# A minibinder at the helix and loop of a BLUF protein

A tryptophan, set in a loop beside a partly hydrophobic helix, was the landmark of this site on a BLUF domain-containing protein from Brevundimonas. Every structure and binding outcome here was computed, and none was measured in an experiment.

The target sequence: MSLNLERVLYTSRARGNSDSLMMQVDILATSQRNNARDDLTGALLIHDGRFLQVLEGAAQDLDRLMTRLAGDPRHDEVVVIERKPIPTRGFSGWTMASVRVTPALEETLRATVDGAGAPQQTIERMQDAVLAQAA

The starting minibinder, 77 residues long: SEERRRITREMNGYASRFADAYTDETKNGGTKERYVIAQDALAEVLAYLQKVQNADPELFEELLTELAAQMKKVANQ

Co-folded model of the target and the binder:
Amino acid sequence: MSLNLERVLYTSRARGNSDSLMMQVDILATSQRNNARDDLTGALLIHDGRFLQVLEGAAQDLDRLMTRLAGDPRHDEVVVIERKPIPTRGFSGWTMASVRVTPALEETLRATVDGAGAPQQTIERMQDAVLAQAA
Amino acid sequence: SEERRRITREMNGYASRFADAYTDETKNGGTKERYVIAQDALAEVLAYLQKVQNADPELFEELLTELAAQMKKVANQ
Repeated sequence: MSLNLERVLYTSRARGNSDSLMMQVDILATSQRNNARDDLTGALLIHDGRFLQVLEGAAQDLDRLMTRLAGDPRHDEVVVIERKPIPTRGFSGWTMASVRVTPALEETLRATVDGAGAPQQTIERMQDAVLAQAA
Repeated sequence: SEERRRITREMNGYASRFADAYTDETKNGGTKERYVIAQDALAEVLAYLQKVQNADPELFEELLTELAAQMKKVANQ
């Protein structure tokens, strides 16, 4: 029973070689295990040394996530763009989705990191990308 | 089940093609062209895993975990 469903959008900078194909695989596997454990759903985009991630779950589970991120040596410059209550999951059925970078997403990522982005539009573009890749 | 075995074989094919492209990129100088080929192969692996997630979330978890383990072995060659 989820009493306080919330959604967080955040960015971070990966330490080390963030464009490494092996790092992408490792991060996806780690995210899958953590998300399955904590009943989280969402999507992850990795580009040019930055992560853009949207996660959905109970507020308490998201609190634990944010604590893990603060202590994770693989991440730096964690910035929460938005965290708010939501009525339903936008990534239901996706304990982890990877988002392929498109020119539109690249621009959205840059704007979001610079503080100029619109969080709802950013999340919608990530959702659209996940659906297009799954179709 | 037969469906799970079919999915696993297809996933192994995608993972093998990525592993081959990655190995070629690391053995032969790491050119931009080879990196792009390896990146595209990885994208195909991940796209297939997203399709599996809708059909069989438990198998998705298993295959993703196995992919990560396999790629660490490949990287240590």

That tryptophan was W94, and the neighbouring target helix presented L21, M22, V25, L28, A29 and Q32. The binder's first helix met L21 and M22, its second ran from L21 to the W94 loop, and its third lay along the target helix. Each candidate was made from, and compared with, the best design so far, which I'll call the baseline.

## The two ends of the site

The first candidate carried F18W, in the binder's first helix, where phenylalanine had rested against target L21 and M22. The result was a large predicted loss, and the binder could no longer be placed reliably on the target. Perhaps the larger indole had too little room, though there were no trustworthy contacts to confirm that.

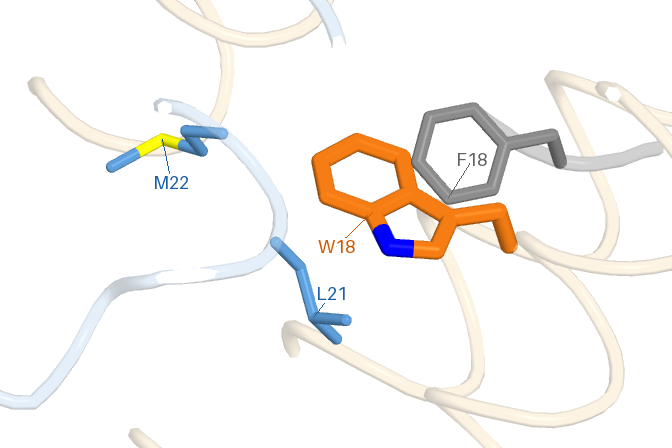
F18W near target L21 and M22, with the old side chain in gray, the new one in orange and target residues in blue. Only one of the repeated predictions is pictured each time, with dashes for its possible hydrogen bonds; only those that persist from model to model count as bonds in the text.

At the other end, Q53Y replaced a second-helix glutamine that lay against target W94 and hydrogen-bonded to T95. This was predicted to weaken binding. The tyrosine touched target A36 and T95 in a shifted pose, without the hydrogen bond, and binder F18 lost target L21. The ring's added surface apparently did not repay what was given up.

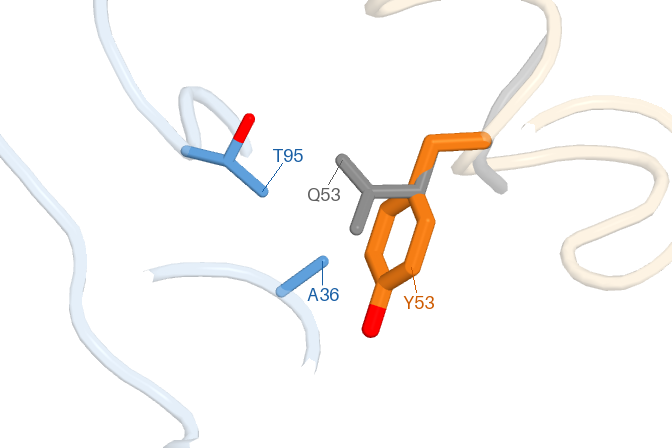
Q53Y beside target A36 and T95, with the old binder superimposed on the new pose.

## The face of the target helix

The next candidate combined G30R and L46F. The glycine sat in a binder loop with no lasting target contact, while the leucine, in the second helix, touched target L28. Together they were predicted to strengthen binding greatly, and both entered the baseline.

F46 spanned target V25, L28 and A29 and made a backbone hydrogen bond with Q32. Elsewhere, binder Q39 gained a hydrogen bond to target Q24, D40 reached target R100, and L42 met target L28. Since R30 found no steady partner, the broad phenylalanine ring seemed the likelier cause, although this pair did not separate the two.

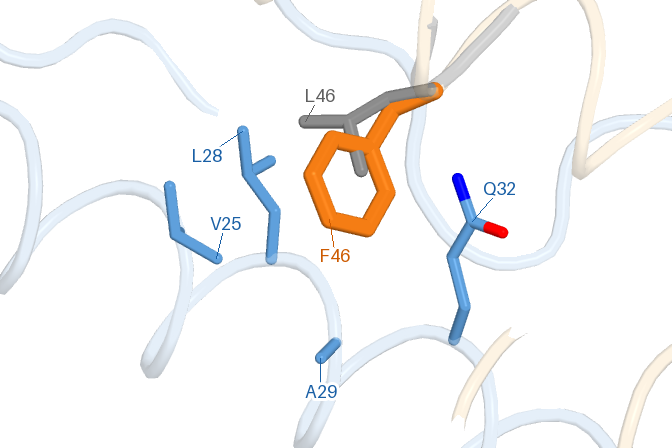
L46F with target V25, L28, A29 and Q32, the old binder overlaid on the new pose.

In the third helix, M71E put a glutamate where methionine had leaned on target M22. Predicted binding fell sharply, leaving no dependable model of the complex. A carboxylate is costly to strip of water, and a hydrophobic partner probably offered nothing in return.

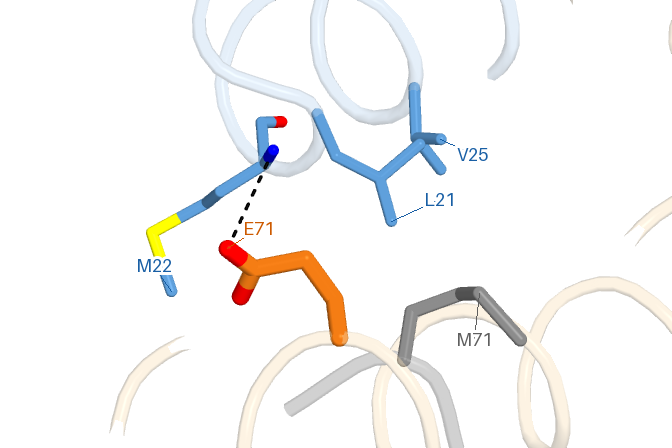
M71E near target L21, M22 and V25.

What about Y35K? This second-helix tyrosine had covered target L21 and hydrogen-bonded to Q24. The candidate was predicted to bind more weakly. Lysine formed a salt bridge with target D19, but the tyrosine's contacts vanished, as did the bond from binder Q39 to target Q24. A new charge pair was, it seemed, a poor trade for packing and hydrogen bonding together.

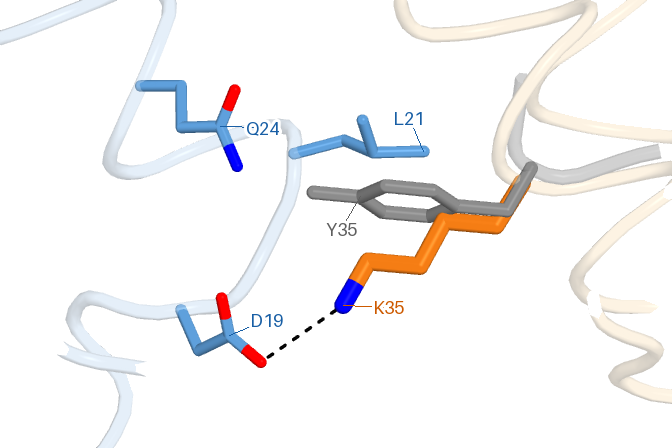
Y35K among target D19, L21 and Q24.

Then came F46L with T65E. The phenylalanine had stretched over target V25, L28 and A29, while the third-helix threonine only grazed target R33. The pair was predicted to impair binding severely.

E65 made a salt bridge with target R33, but L46 touched only target L28 and S98. The binder shifted, losing its hydrogen bonds to target Q24 and the packing of D40 against target R100. R30 was still present, which supported the inference that the ring at 46 had driven the earlier gain.

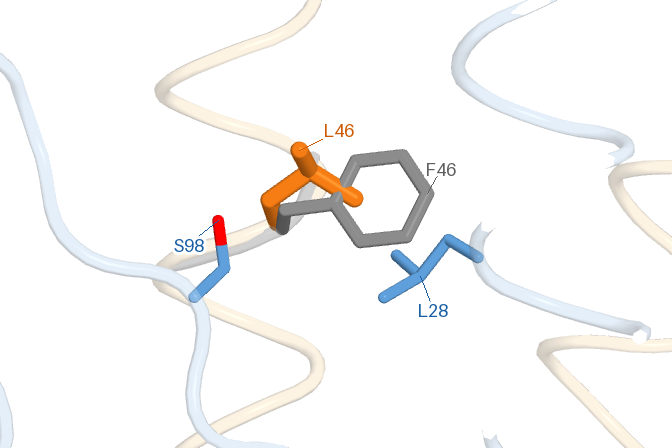
F46L with target L28 and S98, the old binder superimposed on the new pose.

## The flanking helices and the loop side

Another candidate paired F18W with L64V. In this baseline, F18 contacted target L21 and V25, and L64, in the third helix, contacted target A29 and R33. A large predicted loss followed. W18 merely brushed target M22, V64 settled against target L28, A29 and Q32, and in the altered pose binder Y35 and L42 lost packing. Tryptophan at 18 had already fared badly alone, so the valine's share was uncertain.

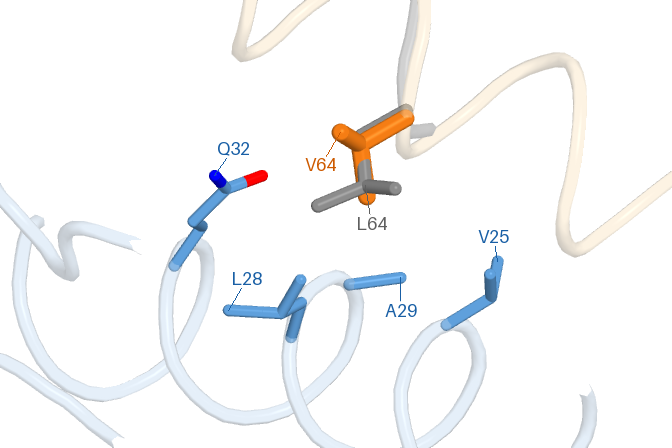
L64V with target V25, L28, A29 and Q32, the old binder overlaid on the new pose.

A47I and M71Y enlarged a second-helix alanine that touched target W94 and the methionine over target M22. This candidate was predicted to bind far more weakly. I47 met target Q133 instead, and Y71 reached target M22 and V25, while binder D40 lost its salt bridge to target R100 and binder Q50 lost target G93. Added bulk may have disturbed the loop side, but neither mutation could be blamed alone.

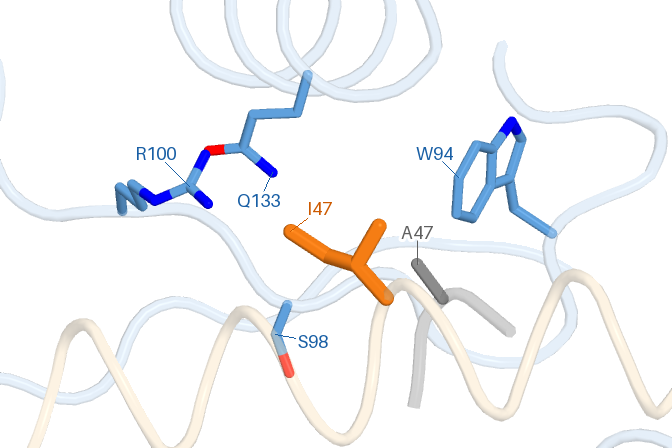
A47I among target W94, S98, R100 and Q133.

F60I and L64Y both fell in the third helix, where F60 had skimmed target Q32 and R33, and L64 had sat against target A29 and R33. Here the predicted loss was large, and no reliable bound arrangement emerged. Tyrosine may have fitted poorly, or removing F60 may have unsettled the binder's own core; there were no contacts to decide between them.

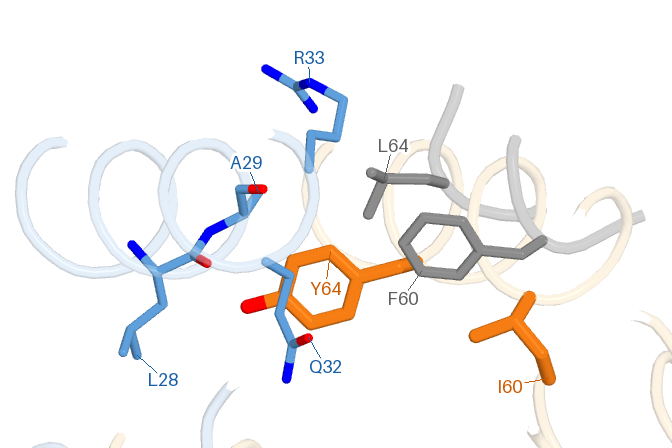
L64Y and F60I near target L28, A29, Q32 and R33.

Y22V and F46V exchanged two aromatic residues for valine. Y22, in the first helix, had lain on target L21 and M22, and F46 on target V25, L28 and A29. The combination was predicted to weaken binding greatly. V22 kept only target M22, V46 touched only target S98, and the binder moved, giving up its hydrogen bonds to target Q24. The resemblance to the F46L candidate suggested that smaller side chains at 46 could not hold the pose, though each came with a second mutation.

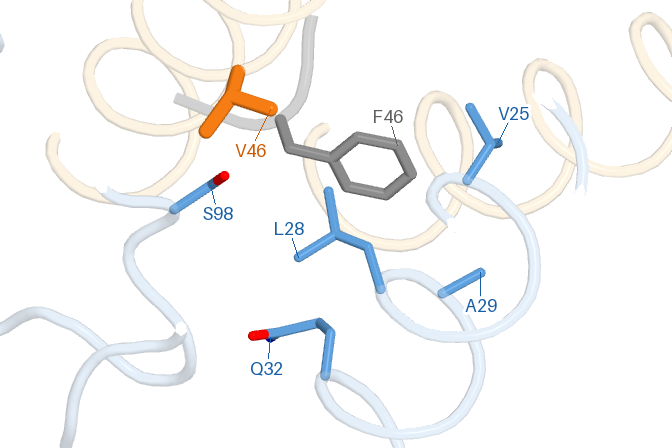
F46V with target V25, L28, A29, Q32 and S98.

E61W replaced a third-helix glutamate that formed a salt bridge with target R33. Predicted binding was much poorer. The tryptophan lay against target R33 and A36, but the charge pair was gone, binder F46 lost target V25, and both F46 and Q53 lost hydrogen bonds with target Q32. This peripheral salt bridge may have helped keep the centre aligned.

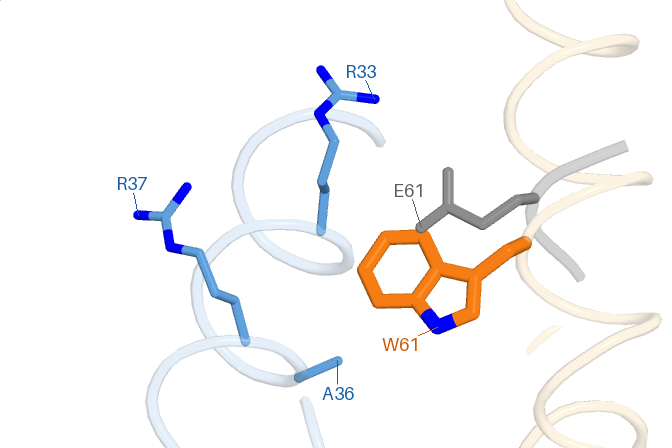
E61W beside target R33, A36 and R37.

## Along the binder's second helix

A38I came with L49Y. The alanine had nestled against target L21, and the leucine had made only glancing contact with target Q32. The mutations were predicted to impair binding heavily, and the complex could not be modelled with confidence. Crowding at either position was plausible, but the cause remained unresolved.

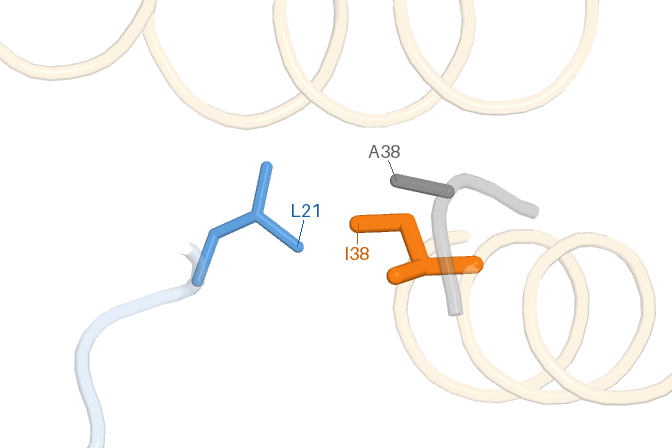
A38I next to target L21.

L42M and N54S altered a leucine lying across target Q24, V25 and L28, and an asparagine hydrogen-bonded to the backbone of target G93. The outcome was a predicted loss. Methionine kept the leucine's partners, whereas serine scarcely reached G93, and binder Q50 lost that residue too. The missing hydrogen bond offered one explanation, and methionine's greater flexibility another.

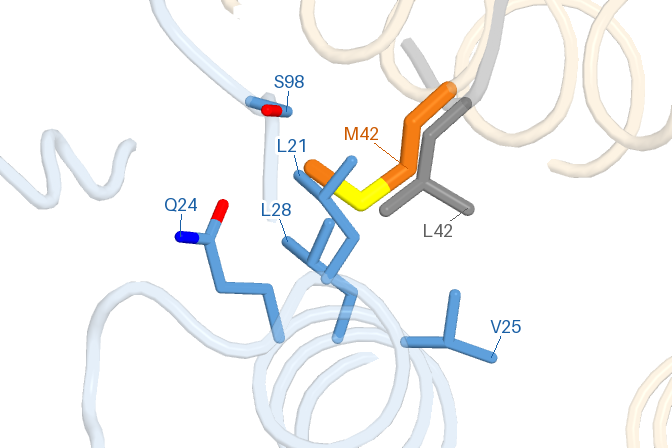
L42M among target L21, Q24, V25, L28 and S98.

L49R, on its own, changed the leucine at the fringe of target Q32. It was predicted to weaken binding drastically, with no credible placement of the binder. So light a target contact did not explain this. L49 may have supported the binder's fold or occupied a confined space, either of which would also fit the candidate containing L49Y.

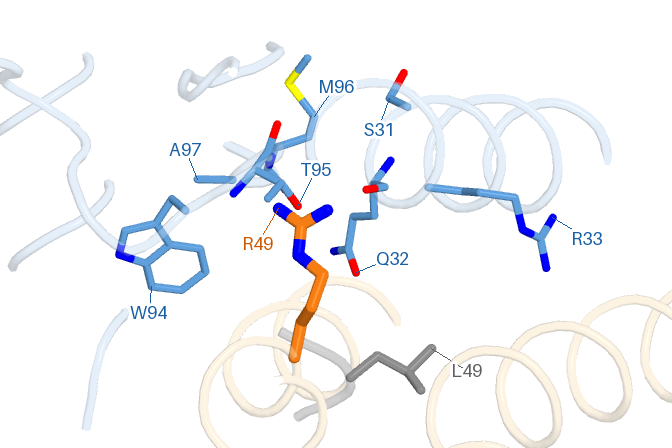
L49R laid onto the earlier design's pose, near target S31 to R33 and W94 to A97.

A43I put isoleucine in place of an alanine that only just reached target S98 and R100. This candidate was predicted to bind more tightly and became the baseline. I43 packed against both residues, and binder Q53 gained packing with target T95, although binder A47 and Q50 lost target W94 and G93, respectively. The branched side chain probably filled space that alanine had left open beside the loop.

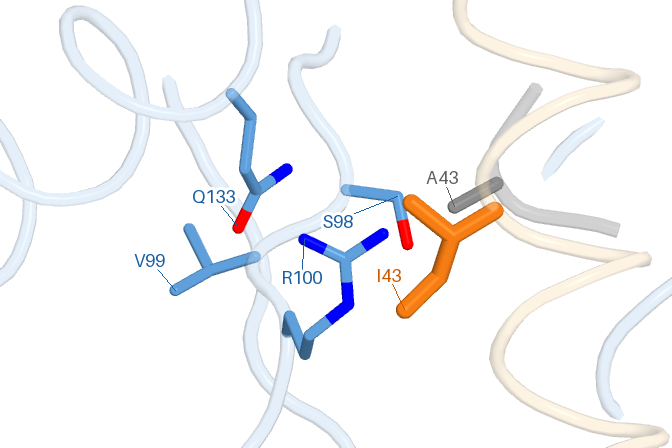
A43I with target S98, V99, R100 and Q133.

## Around target R33 and Q24

L64F introduced a ring where the third-helix leucine met target A29 and R33. The mutation was predicted to impair binding. Phenylalanine kept those partners, and some packing appeared elsewhere, but hydrogen bonds involving backbone were lost between binder Q39, F46 and Q50 and target I46, Q32 and M96, respectively. Along with the valine and tyrosine candidates, this suggested that leucine's size and shape suited position 64.

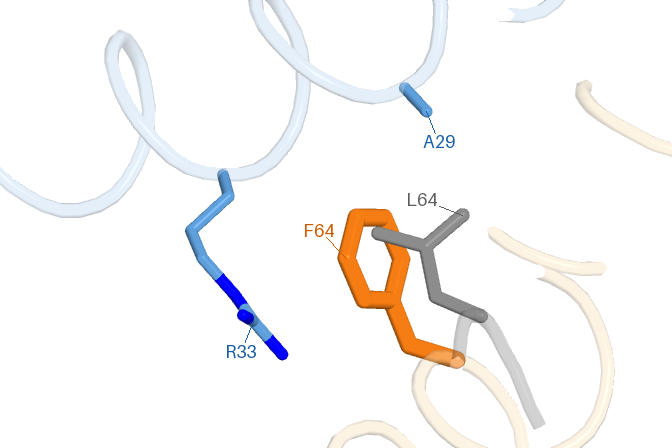
L64F against target A29 and R33.

Y22R and Q39K added two positive charges. The tyrosine had covered target D19, L21 and M22 and hydrogen-bonded to D19; the glutamine had hydrogen-bonded to target Q24 and the backbone of target I46. The predicted loss was large. R22 held no lasting contact, despite the nearby aspartate, and K39 touched target Q24 without either hydrogen bond. An amide can both donate and accept hydrogen bonds, while lysine only donates, so that change may have mattered alongside the loss of the ring.

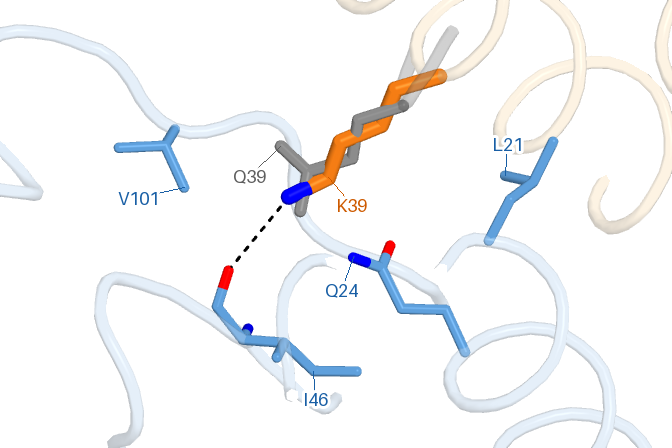
Q39K among target L21, Q24, I46 and V101.

## The whole interface

The best design carried G30R, A43I and L46F, and was predicted to bind far more tightly than the start.

Its sequence: SEERRRITREMNGYASRFADAYTDETKNGRTKERYVIAQDALIEVFAYLQKVQNADPELFEELLTELAAQMKKVANQ

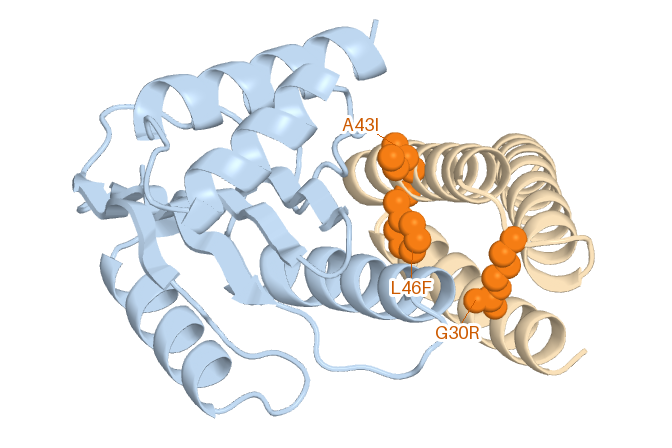
The final complex, with the target in pale blue, the binder in pale orange and side chains that differ from the start as orange spheres.

So what did this target want? The predictions favored a close-fitting hydrophobic surface against its helix, with binder F46 and L42 over target V25 and L28, leucine at 64 beside target A29, and binder F18, Y22, Y35, A38 and M71 around target L21 and M22. On the loop side, they favored isoleucine over alanine at 43, against target S98 and R100.

Around that surface, the favored designs kept well-placed polar groups: binder Y35 and Q39 for target Q24, binder Q50, Q53 and N54 for the W94 loop, and the acids D40 and E61 for target R100 and R33. Several of these positions were changed only in pairs or not at all, so their individual weight remained uncertain.

The predictions argued against larger rings at 18 and 64, aromatic replacements at 53 and 61, and the charges tried at 35, 49 and 71. Paired mutations also cautioned against shrinking 46. A new contact was seldom enough when it cost existing hydrogen bonds, and the predicted gains came where added hydrophobic bulk reached the target while the polar network held or grew.